Single-residue edits to an antibody Fv modelled against an HNH endonuclease

Target sequence: MDECFICRANGYRDKLDRHEIFYGPYRDKSKRLGLWVSLCHHAHHIDGISAVHNNATADHALKWFAQQCAMEQYGWSEDDFRSVFGKSYRED

Starting Fv, heavy and light variable domains: VH: EVQLVESGGGLVQPGGSLRLSCAASGFDIDDYEIHWVRQAPGKGLEWVAYIFALVSRTSYADSVKGRFTISADTSKNTAYLQMNSLRAEDTAVYYCARDPQVVIVEISFYFAYWGQGTLVTVSS VL: DIQMTQSPSSLSASVGDRVTITCRASQSNSYRFAWYQQKPGKAPKLLIYSATTLQSGVPSRFSGSRSGTDFTLTISSLQPEDFATYYCQQAYSARSTTFGQGTKVEIK

Folding the sequences together gives this model.
């Protein structure tokens, strides 16, 4: 990906980071299952108002979206998703 | 550079057993679904089974459930199909194939990579 | 259960002919659909994925289309190397997949 998933900027003004959507103890699984996106370093990844590491609502929305993608791609039920990632983001 | 190489085919009597191997190179076998597809002589393609080792998931066609078991050995980068209680109708060329791992960018299912196949003949 | 009816089972055609092969799926809510070409003694080769997307390296004379549960592979001008057997494939939830019974394209 050569642009931020959230704003579609190409890293000209704010460099792009790779973000494993289910980070922490799930980061390796998230990476290996293709559940990652490119994000603007400041604005949407690390420290901007809407950045996933600085905004719980933005983080949850991205996880919810990634859950739908994984369930469709891999043929998973919600329970299958829970067994892989520990919870479902549809319950919130 | 992605390659899949099947081996282990041969002649076996009905009721016998055989284990097929699918050796992978150019990728980590655990990161992808690995499928077995068979083709009886002069017939079409029939899906048999798959394994996704990263998340411990398998599934089988009804025609082989209870008789065939799919597994993977990460250290050898190889998938296996253990075939028990073999029948004449299991006679086929067995292919292994890999589907894509694209999730966030594209939802897809297709086999771009196939092995060359290994022949299993079940006859008395 | 996914059931597919591929038609015709065989056809005879000449170099330069337009060829159309159809698969009808029993369920209308799946679009994980692909077309494969297979020559004798060889593994299947992917031609079309996602019903309409041409695989890299496949000639532009091949195309795929979808109308509801009907999926069509078209060869706009048949070439000598296109005489082969063609299979459709549809995947469904639980990651099982079904192939059509095949269409053999022969020299007229």
């Amino acid at each position: 990906m050569d642009e931020c998933f959230i704003c579609r900027a190409n890293g000209y003004r704010d460099k792009l980071d790779r973000h494993e959507i289910f980070y922490g103890p799930y980061r390796d699984k998230s990476k290996r299952l293709g559940l990652w996106v490119s994000l603007c370093h400041h604005a949407h990844h690390i420290d901007g108002i809407s950045a996933v590491h600085n905004n719980a609502t933005a983080d949850h929305a991205l996880k919810w979206f990634a859950q739908q993608c994984a369930m469709e791609q891999y043929g998973w039920s919600e329970d299958d998703f829970r067994s892989v990632f520990g919870k479902s983001y549809r319950e919130d | 550079e992605v390659q899949l190489v099947e081996s282990g085919g041969g002649l076996v009597q009905p009721g016998g057993s055989l284990r097929l191997s699918c050796a992978a190179s150019g990728f980590d076998i655990d990161d992808y679904e690995i499928h077995w597809v068979r083709q009886a002589p002069g017939k079409g393609l029939e899906w048999v089974a798959y394994i996704f080792a990263l998340v411990s998931r398998t599934s089988y066609a009804d025609s082989v459930k209870g008789r065939f078991t799919i597994s993977a050995d990460t250290s050898k980068n190889t998938a296996y199909l253990q075939m028990n209680s073999l029948r004449a109708e299991d006679t086929a060329v067995y292919y292994c194939a890999r589907d894509p791992q694209v999730v966030i960018v594209e939802i897809s299912f297709y086999f771009a990579y196939w092995g060359q196949g290994t022949l299993v003949t079940v006859s008395s | 259960d996914i059931q597919m009816t591929q038609s015709p089972s065989s056809l005879s055609a000449s170099v330069g002919d337009r060829v159309t092969i159809t698969c009808r799926a029993s369920q209308s809510n799946s679009y994980r659909f692909a077309w494969y070409q297979q020559k004798p003694g060889k593994a299947p080769k992917l031609l079309i994925y996602s019903a309409t997307t041409l695989q890299s390296g496949v000639p532009s004379r091949f195309s795929g289309s979808r109308s509801g549960t009907d999926f069509t592979l078209t060869i706009s001008s048949l070439q000598p190397e296109d005489f082969a057997t063609y299979y459709c494939q549809q995947a469904y939830s639980a990651r099982s997949t079904t192939f059509g019974q095949g269409t053999k394209v022969e020299i007229k």

The target was an HNH endonuclease, or possibly one domain of it, from an unclassified member of the Ackermannviridae. Antibody residues carry the prefix H: or L: and are numbered sequentially along each chain; residues without a prefix belong to the target. All structures and binding effects described here were predicted by computation, and none was measured in the laboratory.

The site combined helical residues, including Arg32, Leu33, Cys69, Glu72, Gln73, Tyr74 and Asp80, with nearby loops and strands. In the starting model, H:Asp28 and H:Asp31 of CDR-H1 formed salt bridges with Arg32. CDR-H2 covered Leu33, Tyr74, Trp76 and Val84 and paired H:Arg57 with Asp80. From CDR-H3, H:Ile104 lay against a largely nonpolar patch made of Phe5, Ile21, Leu35, Val37, Ala66 and Cys69, while the light chain reached Glu72 and Tyr74. Each variant was made from, and compared with, the best design up to that point, called the current lead.

H:Val102→Asn, in CDR-H3, was predicted to impair binding. The valine had only brushed Gln73, and the variant could not be placed on the target with confidence, so its contacts offered no explanation. A polar amide may have suited this position less well than a branched hydrocarbon. The starting design remained the current lead.

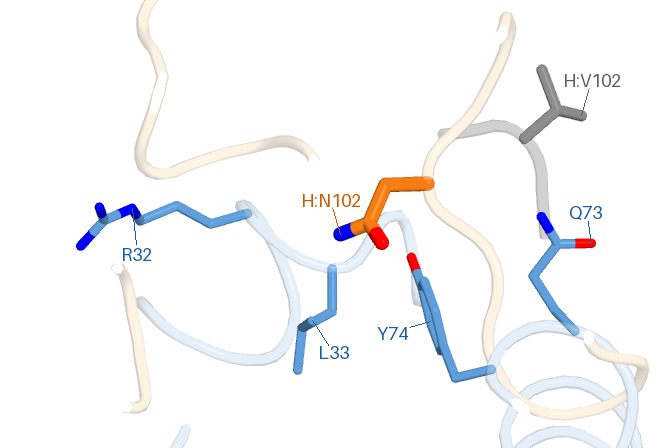
H:Val102→Asn, laid onto the earlier design's pose near Arg32, Leu33, Gln73 and Tyr74, with the old side chain gray, the new one orange and target residues blue, as in all close-ups. The close-ups each come from a single predicted structure, whose polar contacts are dashed; the discussion ignores those that don't recur across predictions.

H:Asp99→Phe, near the base of CDR-H3, gave a far better predicted binder. The aspartate had made no consistent contact with the target, and the phenylalanine merely grazed Gln73. Elsewhere, H:Val102 came to rest against Cys69, while L:Arg32 lost both its packing against Glu72 and its hydrogen bond to that residue's backbone. So little direct contact could hardly account for the gain, which suggested that replacing a charge with an aromatic ring had helped to seat the loop. The edit was carried forward.

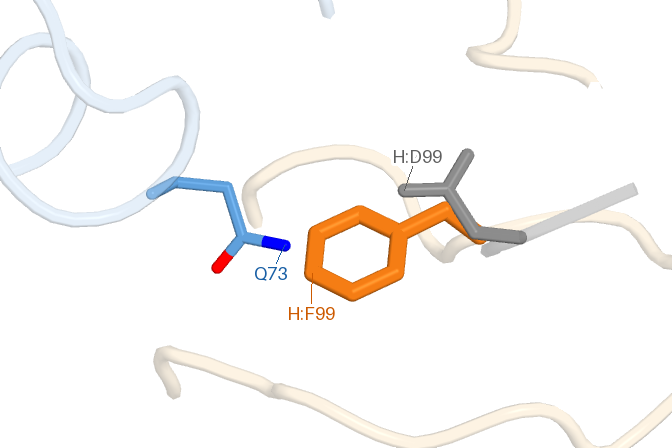
H:Asp99→Phe, shown with target Gln73.

The variant with H:Phe52→His, in CDR-H2, was expected to be a stronger binder. Phenylalanine had lain against both Leu33 and Tyr74. Histidine retained the Tyr74 contact and gave up Leu33, which H:Gln101 now touched. A smaller, more polar ring may have been enough to support Tyr74 while leaving room for CDR-H3 to approach. This variant became the current lead.

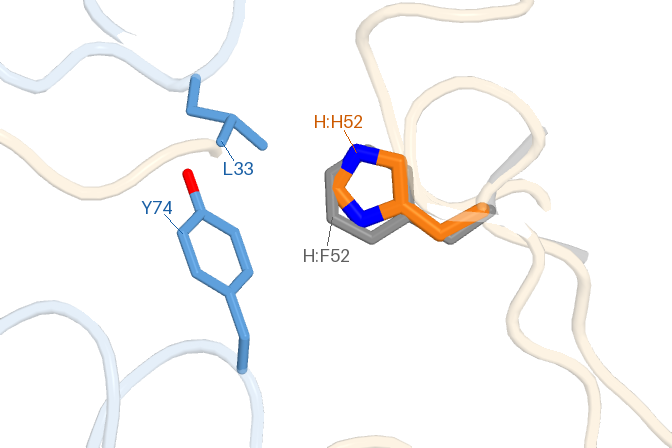
H:Phe52→His, shown with target Leu33 and Tyr74.

H:Glu33→Pro, in CDR-H1, was predicted to be damaging. Glutamate had sat at the margin of Gln73 and Tyr74, whereas proline pressed against Tyr74. In addition, H:Tyr50 gained a hydrogen bond to the Tyr74 backbone, and H:His52 both touched and hydrogen-bonded to Trp76. However, the salt bridge from H:Asp28 to Arg32 disappeared, as did the contacts of H:Leu54 with Arg32 and of H:Val55 with Leu33. The rigid proline seemed to shift the heavy chain toward one side of the site at the expense of the other, and it was not kept.

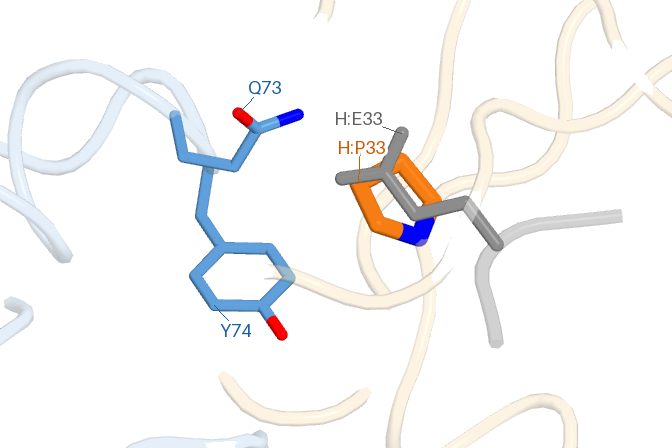
H:Glu33→Pro, shown with target Gln73 and Tyr74.

With H:Arg57→Pro in CDR-H2, the Fv was expected to be a much weaker binder. The arginine had served two purposes, lying along Trp76 and forming a salt bridge with Asp80. No reliable binding geometry emerged for the variant. Proline has neither the reach nor the charge for those interactions, and it might also have distorted the backbone, so the causes could not be separated. Arginine was retained.

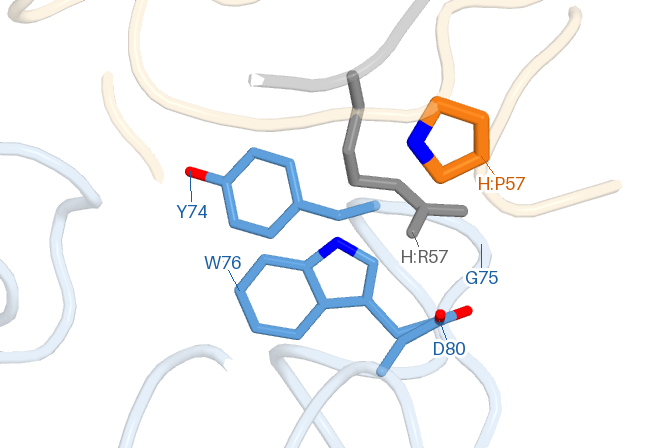
H:Arg57→Pro, shown with target Tyr74, Gly75, Trp76 and Asp80.

L:Tyr31→Lys, in CDR-L1, was predicted to be tolerated, with little change either way. Tyrosine had rested against Glu72 and hydrogen-bonded to it. Lysine, despite a charge complementary to the glutamate, found no stable partner on the target. The tyrosine's contacts therefore appeared to contribute little, and the current lead was unchanged.

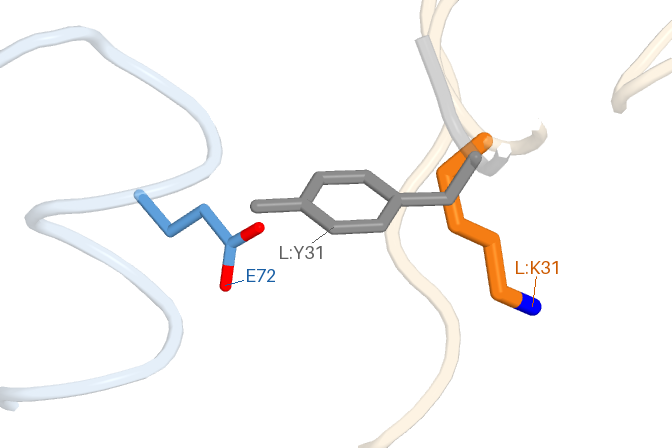
L:Tyr31→Lys, shown with target Glu72.

H:Val55→Ala, in CDR-H2, was predicted to impair binding severely. Valine had nestled among Leu33, Trp76 and Val84. Alanine lost Leu33 and Val84, instead touching Tyr74 and Trp76 and forming a backbone hydrogen bond to the latter. New hydrogen bonds joined H:Arg57 to the Tyr74 backbone and the H:Ile104 backbone to that of Gly34, and H:Val103 met Trp36. Meanwhile, H:Pro100 lost its backbone hydrogen bond to Gln73, and H:Gln101 let go of Leu33 and the Arg32 backbone. A lone methyl group was probably too small to fill the hydrophobic cluster, and the rearranged contacts did not compensate. Valine stayed.

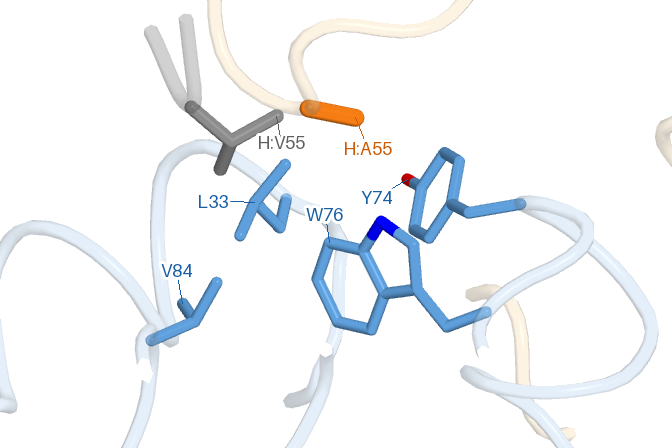
H:Val55→Ala, shown with target Leu33, Tyr74, Trp76 and Val84.

Predicted binding was essentially unchanged by H:Asp28→Glu in CDR-H1. Aspartate had formed a salt bridge with Arg32, and the longer glutamate did not maintain any target contact. That salt bridge thus seemed dispensable, perhaps because H:Asp31 also paired with the same arginine. The edit was not adopted.

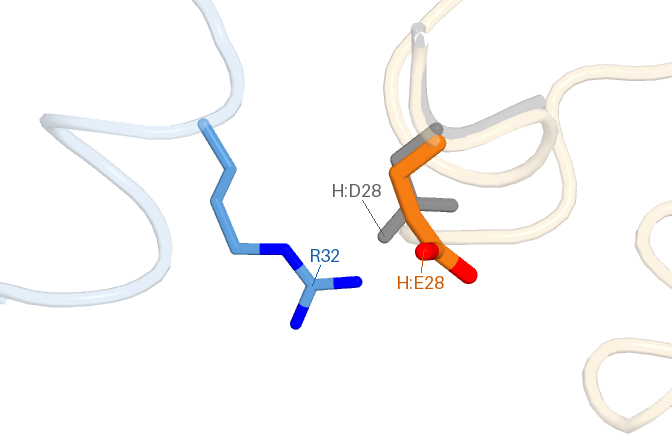
H:Asp28→Glu, shown with target Arg32.

H:Val102→Asp, in CDR-H3, produced a far poorer predicted binder. In the current lead, this valine was much more engaged than at the start, touching Gly34, Leu35, Cys69, Gln73 and Tyr74 and hydrogen-bonding to Tyr74 through its backbone. Aspartate held none of these contacts, and the neighbouring H:Val103 moved against Leu35, Cys69 and Gln73. Burying a carboxylate in such surroundings would be costly. Together with the asparagine variant, this pointed to a preference for a nonpolar side chain, and valine was kept.

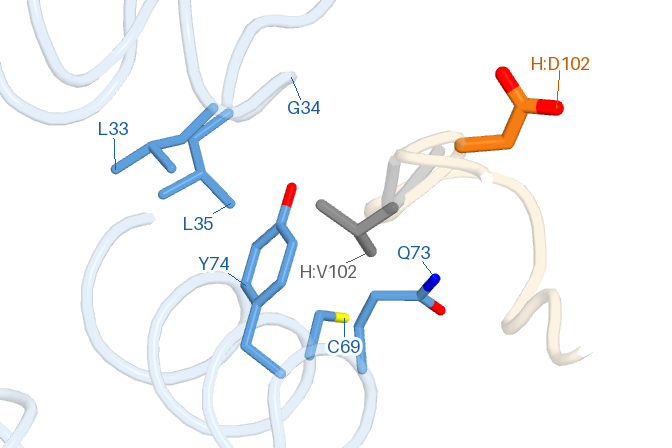
H:Val102→Asp, shown with target Leu33, Gly34, Leu35, Cys69, Gln73 and Tyr74.

H:His52→Ala, in CDR-H2, was predicted to be highly damaging. The histidine ring had leaned on Tyr74, and without it the modelled placement of the Fv became too uncertain to interpret. Since both phenylalanine and histidine had supported a defined complex, the position likely needed a ring, or comparable bulk, beside Tyr74. Histidine remained in the current lead.

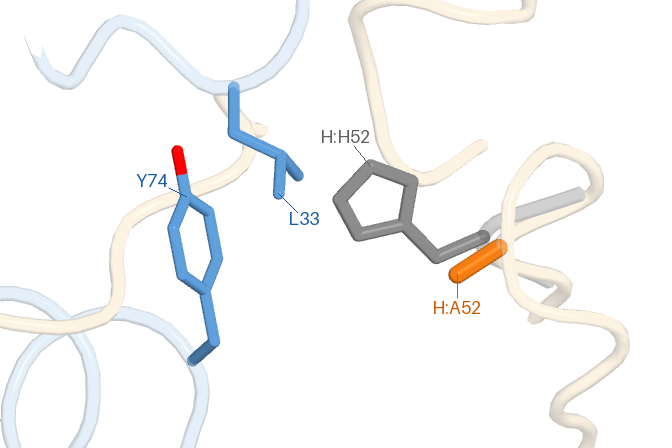
H:His52→Ala, laid onto the earlier design's pose near target Leu33 and Tyr74.

The H:Ile104→His variant, altered in CDR-H3, was about as good a predicted binder as the current lead. Isoleucine had contacted Phe5, Val37, Phe65, Ala66 and Cys69, whereas histidine lay against Trp36 instead. Contact between the two rings may have offset the loss, but the contacts did not clearly explain why leaving so broad a nonpolar patch cost so little. Isoleucine was retained.

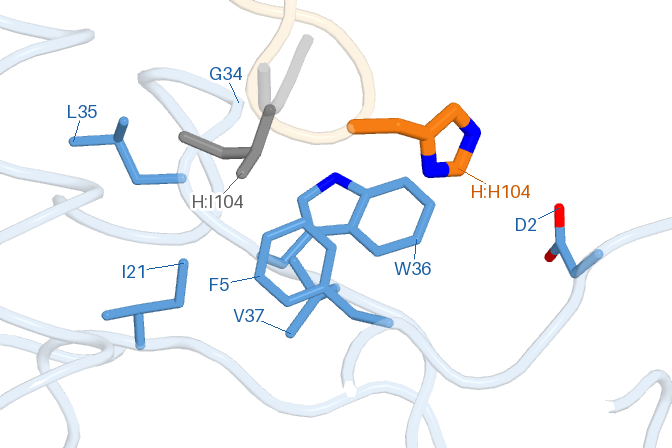
H:Ile104→His, shown with target Phe5, Ile21, Leu35, Trp36 and Val37.

H:Asp31→Trp, in CDR-H1, was expected to make the Fv a far weaker binder. Aspartate had sat against Arg32 and formed a salt bridge with it. Tryptophan spread across Lys29, Arg32 and Leu33 but could not replace the charge pairing. Although H:Val103 gained contacts with Gly34, Leu35 and Cys69, H:Leu54 withdrew from Arg32, and H:Val55 from Leu33 and Val84. The lost charge and the apparent displacement of CDR-H2 by the bulky indole may both have contributed. The edit was discarded.

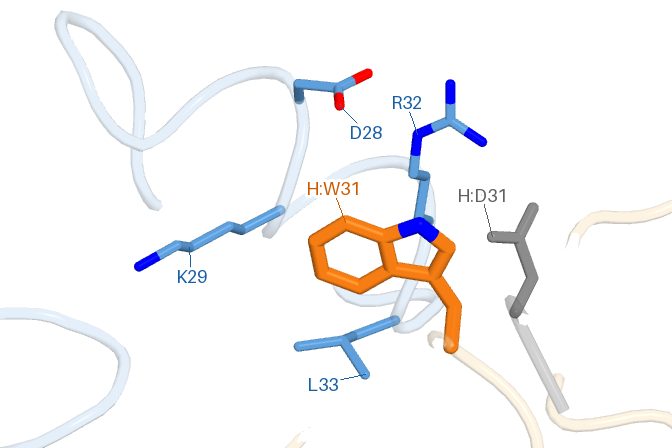
H:Asp31→Trp, shown with target Lys29, Arg32 and Leu33.

H:Ile107→Val, in CDR-H3, was predicted to be neutral for binding. Both side chains lay against Glu72 and Gln73, so the extra carbon of isoleucine seemed unnecessary for covering this part of the helix. The current lead stood.

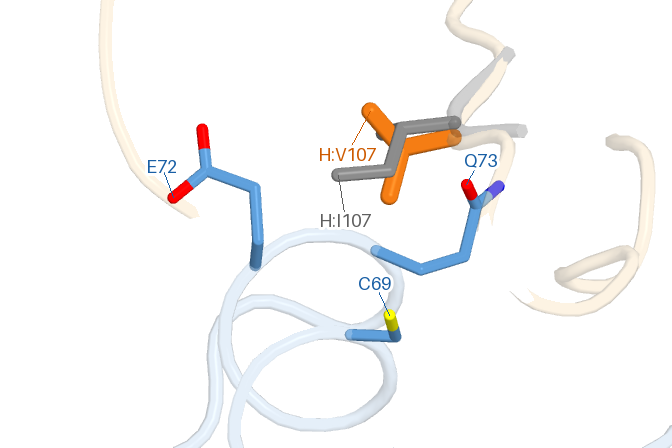
H:Ile107→Val, shown with target Cys69, Glu72 and Gln73.

H:Val105→Gly, also in CDR-H3, was predicted to improve binding. Valine had contacted Phe5, Phe65 and Cys69, while glycine only skimmed the last two. Its neighbour H:Ile104, however, now reached Ile21 and Leu35, and H:Gln101 met Gly34, although H:Ile107 lost contact with Gln73. Removing the side chain, or freeing the backbone, plausibly let the loop settle more closely into the nonpolar patch. This variant became the current lead.

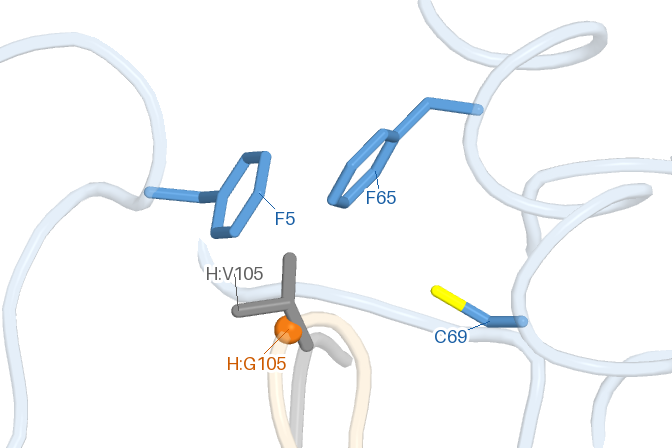
H:Val105→Gly, shown with target Phe5, Phe65 and Cys69.

L:Arg32→Tyr, in CDR-L1, left predicted binding about where it was. In the current lead, the arginine lay against Glu72 and formed a salt bridge with it, whereas tyrosine made no lasting target contact. As with L:Tyr31, an interaction with Glu72 could be removed at little apparent cost, possibly because it was exposed to solvent. The edit was not carried forward.

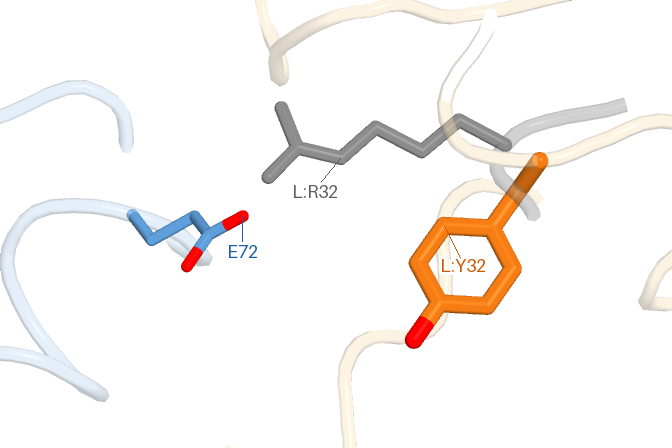
L:Arg32→Tyr, shown with target Glu72.

H:Ser108→Thr, in CDR-H3, was predicted to be tolerated without a clear benefit. Threonine preserved the backbone hydrogen bond that serine had made to Gln73 and added a side-chain hydrogen bond to the same residue, but H:Ile107 lost its contact with Glu72. These small changes may have cancelled, and serine was kept.

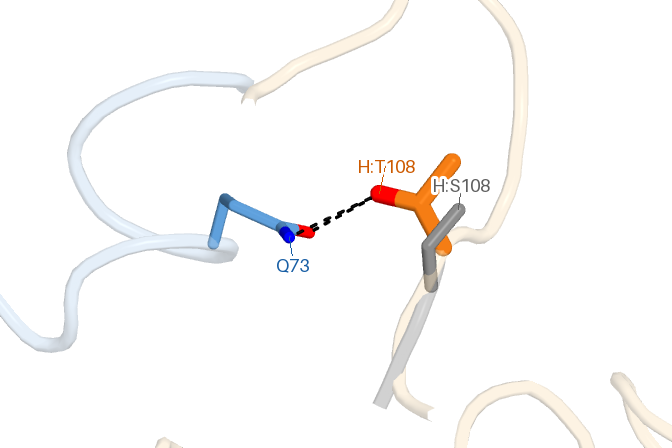
H:Ser108→Thr, shown with target Gln73.

The best design overall carried H:Asp99→Phe, H:Phe52→His and H:Val105→Gly. It was a far better predicted binder than the starting Fv, and its interface was modelled with confidence.

Final Fv sequence: VH: EVQLVESGGGLVQPGGSLRLSCAASGFDIDDYEIHWVRQAPGKGLEWVAYIHALVSRTSYADSVKGRFTISADTSKNTAYLQMNSLRAEDTAVYYCARFPQVVIGEISFYFAYWGQGTLVTVSS VL: DIQMTQSPSSLSASVGDRVTITCRASQSNSYRFAWYQQKPGKAPKLLIYSATTLQSGVPSRFSGSRSGTDFTLTISSLQPEDFATYYCQQAYSARSTTFGQGTKVEIK

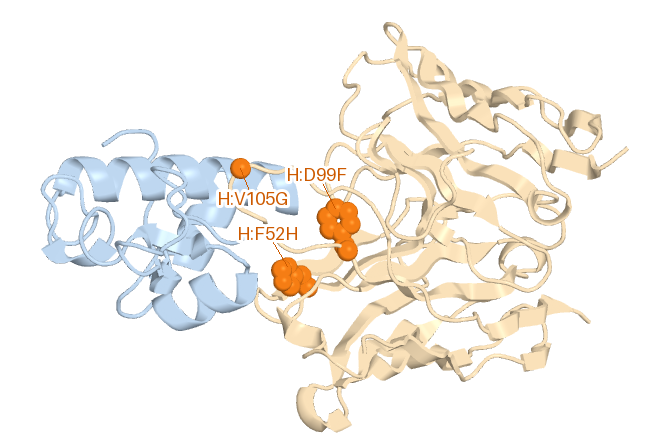
The whole final complex, with the target pale blue, the binder pale orange and the side chains that differ from the start shown as orange spheres.

Taken together, the predictions favored an interface carried by the heavy chain. They favored a small acidic residue at H:31 facing Arg32, a ring at H:52 beside Tyr74 (histidine over phenylalanine), a branched hydrophobic residue at H:55 among Leu33, Trp76 and Val84, and arginine at H:57 spanning Trp76 and Asp80. In CDR-H3, they favored a nonpolar residue at H:102 against Leu35, Cys69 and Tyr74, along with phenylalanine at H:99 and glycine at H:105, both of which seemed to act by positioning their neighbours. H:Ile104 covered the broad nonpolar patch, although histidine was accepted there. The edits tried at H:28, H:107, H:108, L:31 and L:32 made little predicted difference.

The predictions disfavored asparagine or aspartate at H:102, truncation to alanine at H:52 or H:55, tryptophan at H:31, and proline at H:33 or H:57. New contacts did not in themselves make a better predicted binder when they came at the expense of the hold on Arg32 and Leu33.